The binder, a nanobody, covers a patch of helices, strands and loops on an antibiotic biosynthesis monooxygenase from Actinomycetes, where hydrophobic side chains lie among charged ones.

Target: MSGEVRVLVHHHAEEPEEIRRAYHEVSSALAGVPGMLGNELLESVAGRPGFVVLSRWRDLRSFLAWEQGAEHRRSTAPLRPYQDRDLPVPYAIYQVSAAY

Starting nanobody: QVQLVESGGGSVQAGGSLRLSCAASGKTYTIYRLGWFRQAPGKEREGVAALVVLDGSAYYADSVKGRFTVSLDNAKNTVYLQMNSLKPEDTALYYCAAAVGLLYTALDEDDYDYWGQGTQVTVSA

Predicted complex (target, then binder):
């Protein structure tokens, strides 16, 4: 738990089903990524409308190795058009500091 | 809401050195990657070097590898490009660029969100 990383990327589309479809396509291609513990598609129920793709990583190094490699560009392409560029920062990266 | 201002361009003889600076202002905490691009007359703009702010990882085009070094001074929000062993082929308008998104390529200009006005580098034979 401690040292694990959570990466959140905000997405939006006029037709939400496009994001759901793209998410399933991307996630089916992510099997076996070293250090990825899982990922989820979160739909907003209050506050800013849209979606967050939440990925969980063993550590920051494993996320950065994947993000900087060529394979992630290919596998995440279906979701890339839907990143919420109206936000000043469409992403956040957190390290787990504590858990119960 | 990031502004980028390049400086340090000029004229130099082949084999010489120059150091470019790019001062970032505004919401600089949003920047994930800083890049240097260049455009020679009659050619398309091409990526030269890039740096990931979070861990300092640097990327270089093959044509400049070993001669150019990209670095960051976080206290000054300033990225540098040290250019050594300059060649006439390095003559170009050099641009600083910032990417605020994740999952982008290091040297593809389409992945960068904010751009400076450019600084001219001229290398004489």
């Amino acid at each position: 738990m401690s040292g694990e990383v959570r990466v959140l990327v905000h997405h939006h589309a006029e037709e939400p089903e496009e994001i759901r479809r793209a998410y399933h396509e991307v996630s089916s291609a992510l099997a076996g990524v070293p250090g990825m513990l899982g990922n989820e598609l979160l739909e907003s129920v209050a506050g800013r409308p849209g979606f967050v793709v939440l990925s969980r990583w063993r550590d920051l190094r494993s996320f950065l190795a994947w993000e900087q490699g060529a394979e992630h560009r290919r596998s995440t392409a279906p979701l890339r058009p839907y990143q919420d560029r109206d936000l000043p920062v469409p992403y956040a990266i957190y390290q787990v500091s504590a858990a119960y | 809401q990031v502004q980028l201002v390049e400086s340090g361009g000029g004229s130099v003889q082949a084999g010489g050195s120059l150091r470019l600076s790019c001062a970032a202002s505004g919401k600089t905490y949003t920047i994930y990657r800083l890049g240097w691009f260049r455009q020679a007359p009659g050619k398309e703009r091409e990526g030269v070097a890039a740096l990931v702010v979070l861990d300092g990882s640097a990327y270089y085009a093959d044509s400049v590898k070993g001669r150019f070094t990209v670095s960051l001074d976080n206290a000054k929000n300033t990225v540098y490009l040290q250019m050594n062993s300059l060649k006439p082929e390095d003559t170009a308008l050099y641009y600083c660029a910032a990417a605020v998104g994740l999952l982008y390529t290091a040297l593809d200009e389409d992945d960068y969100d904010y751009w400076g006005q450019g600084t001219q580098v001229t290398v004489s034979a």

Numbering is sequential along each chain, rather than by an antibody scheme. All structures and binding effects here are computed, not measured. Each mutant is compared with the parent, the best design so far.

## Mutant 1

Problem: What does T to Y at position 105, in the binder's CDR3 loop, do?

Solution: Predicted affinity stays about level, and the parent is kept. Both side chains rest against target R73, so the ring finds no new partner.

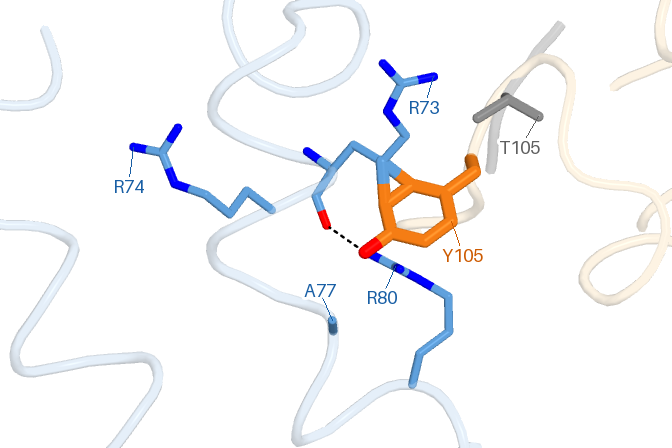
T to Y at position 105 near target R73 and R80, with the old side chain gray, the new one orange and target residues blue. Each close-up shows one of several predicted models, with close polar atoms joined by dashes; the text counts only contacts that most of the models share.

## Mutant 2

Problem: How do T to S at position 30, L to F at 103 and T to E at 105 fare together?

Solution: The calculation favors them, and this mutant becomes the parent. F103 keeps the leucine's contacts with target W66, H72 and T76 and adds packing against V9, F63 and E67. Binder S30 still touches target V89, and the now acidic position 105 still touches target R73. A better-filled aromatic pocket is a plausible cause, though no replacement is tested alone.

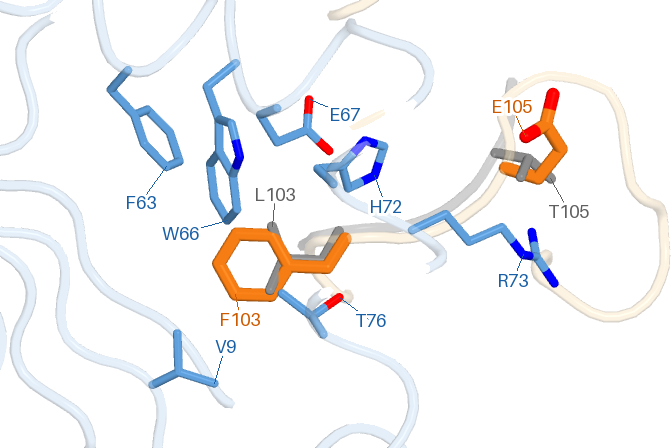
L to F at 103 and T to E at 105, with target F63, W66, H72 and R73.

## Mutant 3

Problem: What follows from D to M at position 55, L to D at 102 and D to Y at 111?

Solution: A large predicted loss follows, and the complex cannot be modelled reliably. Binder L102 lies against target Y91 in the parent, so a charge there may be costly, but the three effects cannot be separated.

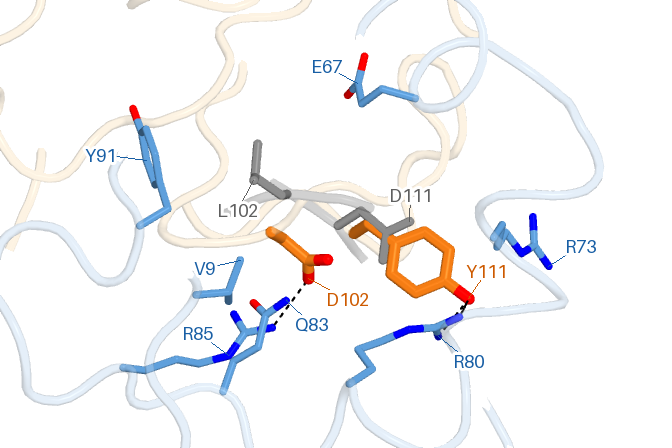
L to D at 102 and D to Y at 111, with target V9, R85 and Y91.

## Mutant 4

Problem: Does D to E at position 111, in CDR3, matter?

Solution: It is expected to hurt, and the binder's placement becomes uncertain. The replacement preserves charge and binder D111 has no stable target partner in this parent, so contacts offer no explanation.

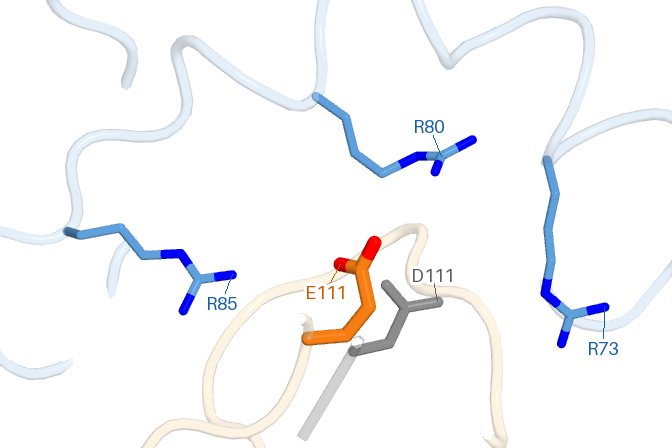
D to E at 111, with target R73, R80 and R85.

## Mutant 5

Problem: What about D to M at position 55, Y to R at 104 and E to D at 105?

Solution: Predicted affinity falls. Binder Y104 lies against target R80 and Q83 and hydrogen-bonds to R85, whereas R104 brings a positive charge close to that same arginine. Repulsion is a likely contributor, since the other two positions keep their contacts with target L64 and R73.

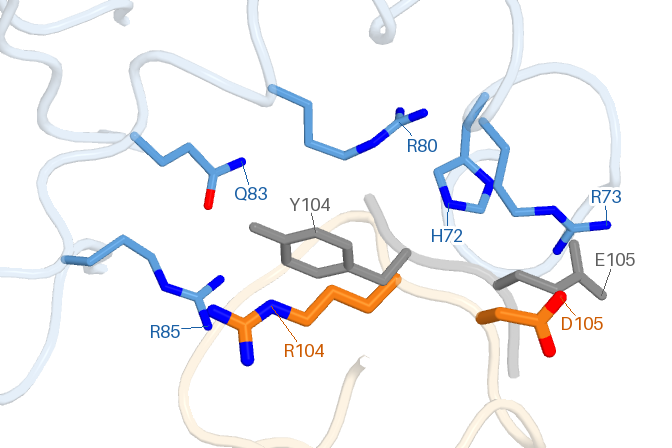
Y to R at 104 and E to D at 105, with target R73, R80 and R85.

## Mutant 6

Problem: How does S to D at position 30, in CDR1, affect the design?

Solution: The calculation disfavors it and yields no dependable arrangement. Binder S30 touches target V89, a hydrophobic neighbor that probably suits a charge poorly.

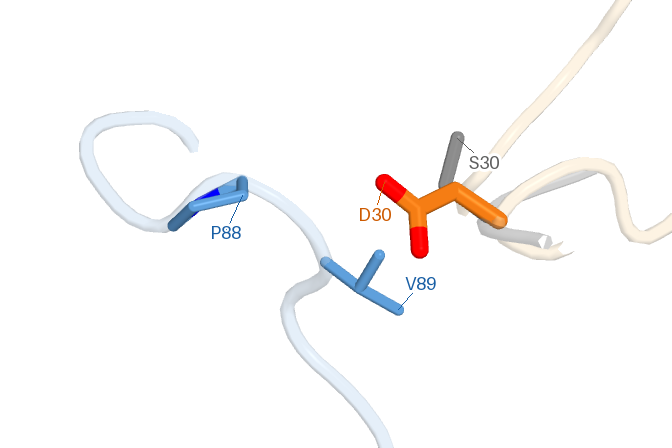
S to D at 30, with target P88 and V89.

## Mutant 7

Problem: What happens with S to R at position 30, I to Q at 31 and Y to K at 32?

Solution: Predicted affinity falls sharply, with no trustworthy model of the complex. The mutant gives up the binder's Y32 ring, which packs against target E67 and Y91, and again puts a charge at 30. This stretch may prefer neutral side chains.

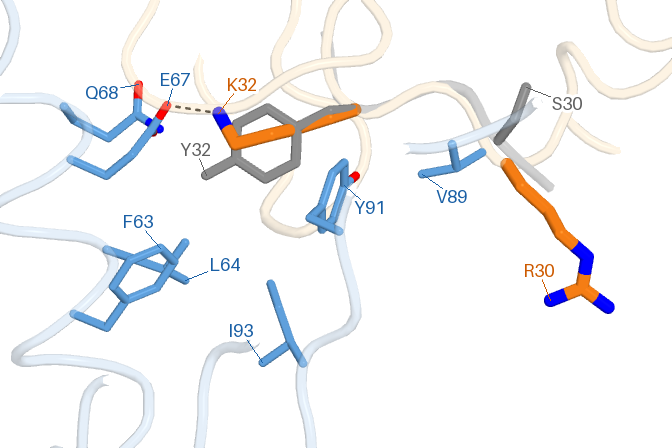
Y to K at 32 and S to R at 30, with target E67, V89 and Y91.

## Mutant 8

Problem: How do Y to F at position 32, V to T at 52 and A to I at 99 compare?

Solution: They bring a predicted gain and are carried forward. Binder F32 loses the hydrogen bond to target E67 but still packs against E67 and Y91, suggesting the ring matters more than the hydroxyl. Binder T52 only grazes target Q68, where valine packed, and I99 has no lasting target contact. The contacts do not explain the gain.

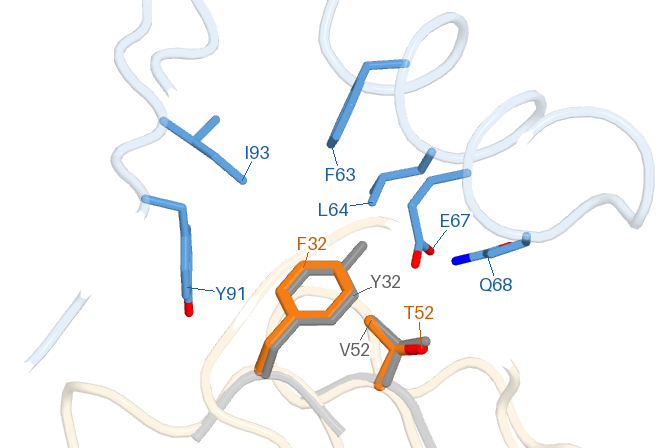
Y to F at 32 and V to T at 52, with target E67, Q68 and Y91.

## Mutant 9

Problem: What does D to N at position 113, in CDR3, change?

Solution: Predicted affinity rises, making this the parent. The salt bridge to target R85 becomes simple packing, and binder D108 and D111 lose bridges to target R73. In exchange, binder L102 reaches target V9, Y104 hydrogen-bonds to target Q83, and the D111 contact becomes a backbone hydrogen bond with target R85. Removing the charge may let the loop settle better.

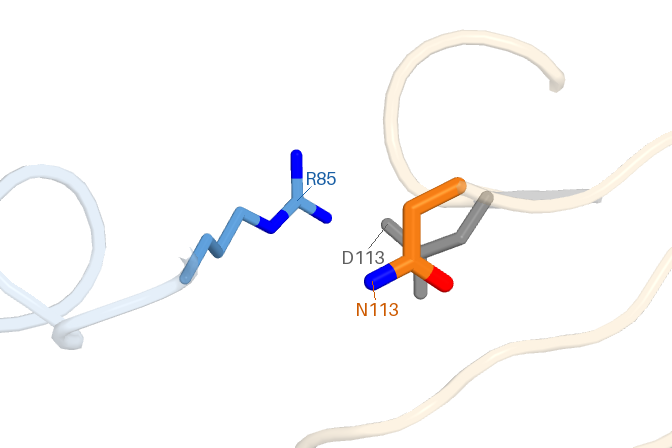
D to N at 113, with target R85.

## Mutant 10

Problem: What is the effect of V to W at position 100, in CDR3?

Solution: It is expected to hurt badly. Tryptophan packs against target P88 and V89, which valine only brushes. However, binder S30, L102 and Y104 lose links to target Y91, V9 and Q83, respectively. The bulk probably displaces its neighbors.

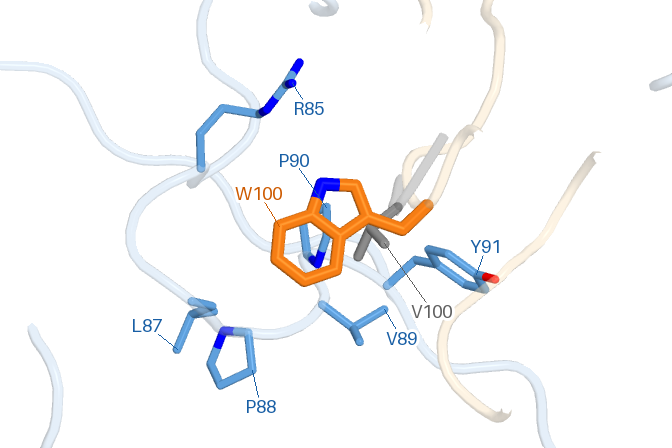
V to W at 100, with target P88, V89 and P90.

## Mutant 11

Problem: How do F to L at position 32, S to M at 57 and Y to K at 104 fare?

Solution: The calculation strongly disfavors them. Binder L32 scarcely reaches target E67 and Y91, M57 loses serine's hydrogen bond to target Q68, and K104 abandons target R80, Q83 and R85. New hydrogen bonds elsewhere apparently cannot offset these losses.

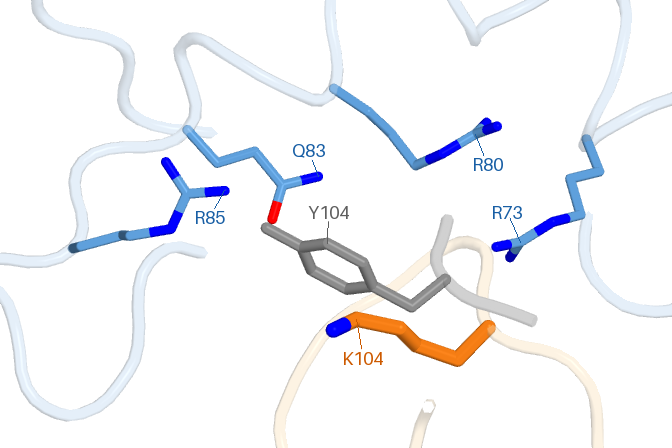
Y to K at 104, with target R80, Q83 and R85.

## Mutant 12

Problem: What comes of F to H at position 103, Y to G at 104 and D to E at 111?

Solution: The predicted loss is large. Binder H103 keeps target W66, H72 and T76 but no longer packs against V9, F63 or E67. G104 has no side chain to replace tyrosine's contacts, and E111 loses the backbone bond to target R85. All three may contribute.

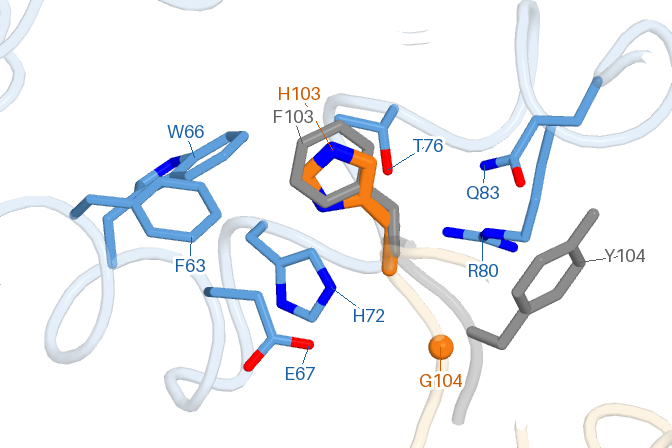
F to H at 103 and Y to G at 104, with target F63, W66, R80 and Q83.

## Mutant 13

Problem: What about V to E at position 100, Y to F at 104 and D to Q at 110?

Solution: Predicted affinity drops steeply. Binder F104 retains tyrosine's packing but loses its hydrogen bonds to target Q83 and R85. Binder E100 sets a charge against target P90, while Q110 stays out of steady contact. The missing hydroxyl and the new charge are both suspects.

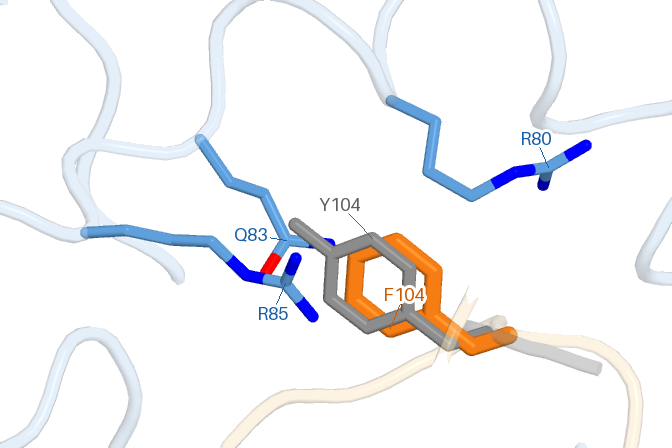
Y to F at 104, with target R80, Q83 and R85.

## Mutant 14

Problem: How does V to M at position 100 compare?

Solution: This is a large predicted loss. Methionine merely skims target P88 through Y91, and binder L102 loses target V9. Taken with the tryptophan and glutamate mutants, this suggests that compact valine helps hold the loop's shape.

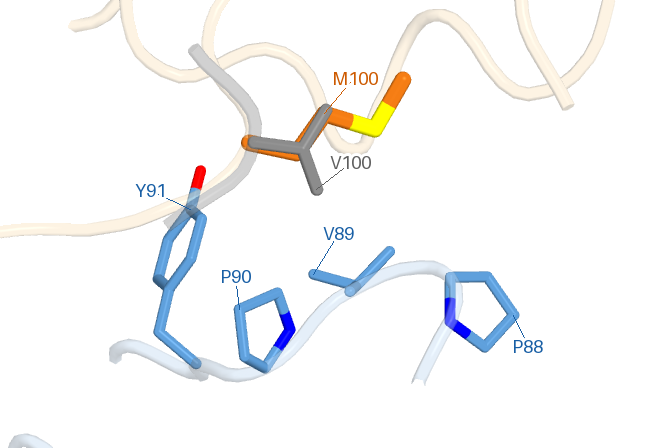
V to M at 100, with target P88, V89, P90 and Y91.

## Mutant 15

Problem: What does Y to H at position 104 do by itself?

Solution: It is expected to hurt. Binder H104 trades tyrosine's contacts with target R80, Q83 and R85 for a backbone hydrogen bond with target H72. Salt bridges to target R73 return, but seemingly do not compensate. This isolates the value of the tyrosine.

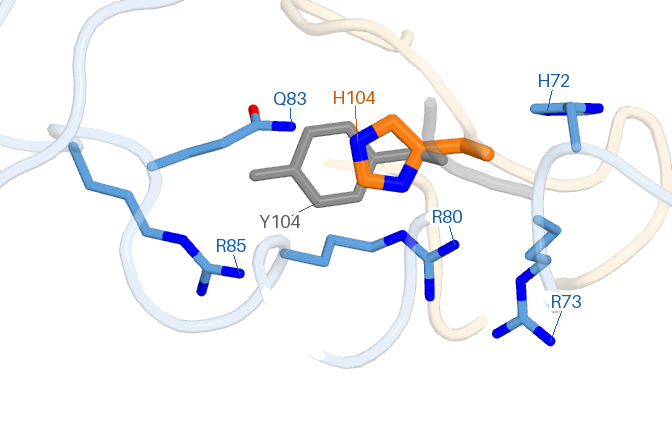
Y to H at 104, with target H72, R80, Q83 and R85.

## Mutant 16

Problem: What follows from D to R at position 111?

Solution: The calculation disfavors it heavily. A backbone hydrogen bond with target R85 gives way to two positive charges close together, and binder residues 102 to 104 each lose some packing. Repulsion probably contributes, though the earlier glutamate result suggests that length matters too.

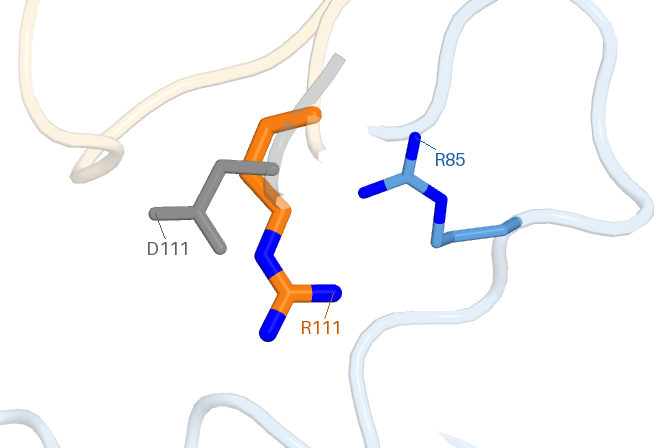
D to R at 111, with target R85.

## Mutant 17

Problem: How does R to D at position 33, in CDR1, fare?

Solution: Predicted affinity falls a long way. Binder R33 forms a salt bridge with target E67, while aspartate, shorter and charged like the glutamate, finds no stable partner. The bridge appears to be an anchor.

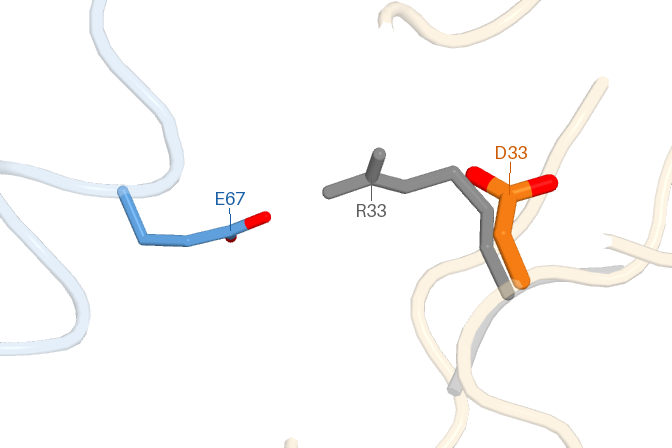
R to D at 33, with target E67.

## Mutant 18

Problem: What results from D to G at position 55, G to D at 101 and D to K at 110?

Solution: The result is a predicted loss. Binder G55 loses the hydrogen bond to target Q68 and most contact with L64. Binder D101 bonds to target Q83, while Y104 loses its bonds to Q83 and R85, perhaps through competition. Binder K110 has no steady target contact.

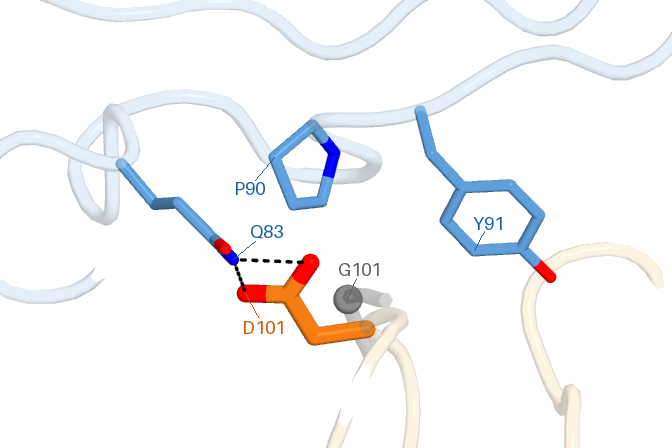
G to D at 101, with target Q83, P90 and Y91.

## What the predictions favor

The best design is mutant 9, which includes the replacements from mutants 2 and 8. Its predicted affinity is far above the start's, and its interface is modelled with moderate confidence.

Final nanobody: QVQLVESGGGSVQAGGSLRLSCAASGKTYSIFRLGWFRQAPGKEREGVAALTVLDGSAYYADSVKGRFTVSLDNAKNTVYLQMNSLKPEDTALYYCAAIVGLFYEALDEDDYNYWGQGTQVTVSA

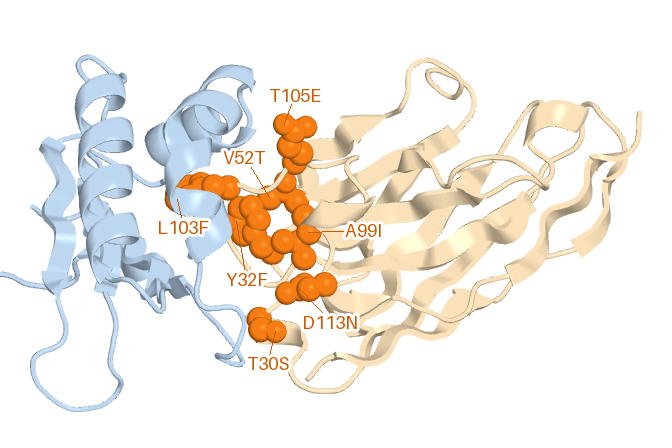
The final complex, with the target pale blue, the binder pale orange and side chains that differ from the start as orange spheres.

The predictions favor a binder centered on CDR3: leucine at 102 against target V9 and Y91, phenylalanine at 103 in the pocket around target F63, W66 and H72, and tyrosine at 104 against target R80, Q83 and R85. Around these, they favor compact valine at 100, aspartate at 111 and neutral asparagine at 113.

In CDR1, they favor a small neutral residue at 30, an aromatic ring at 32 and arginine at 33 to pair with target E67. In CDR2, the retained L54, D55 and S57 cover target L60, L64 and Q68.

They disfavor positive charge near target R85, charge beside target V89, larger side chains at binder position 100, and replacements that win a local contact while disturbing binder residues 102 to 104.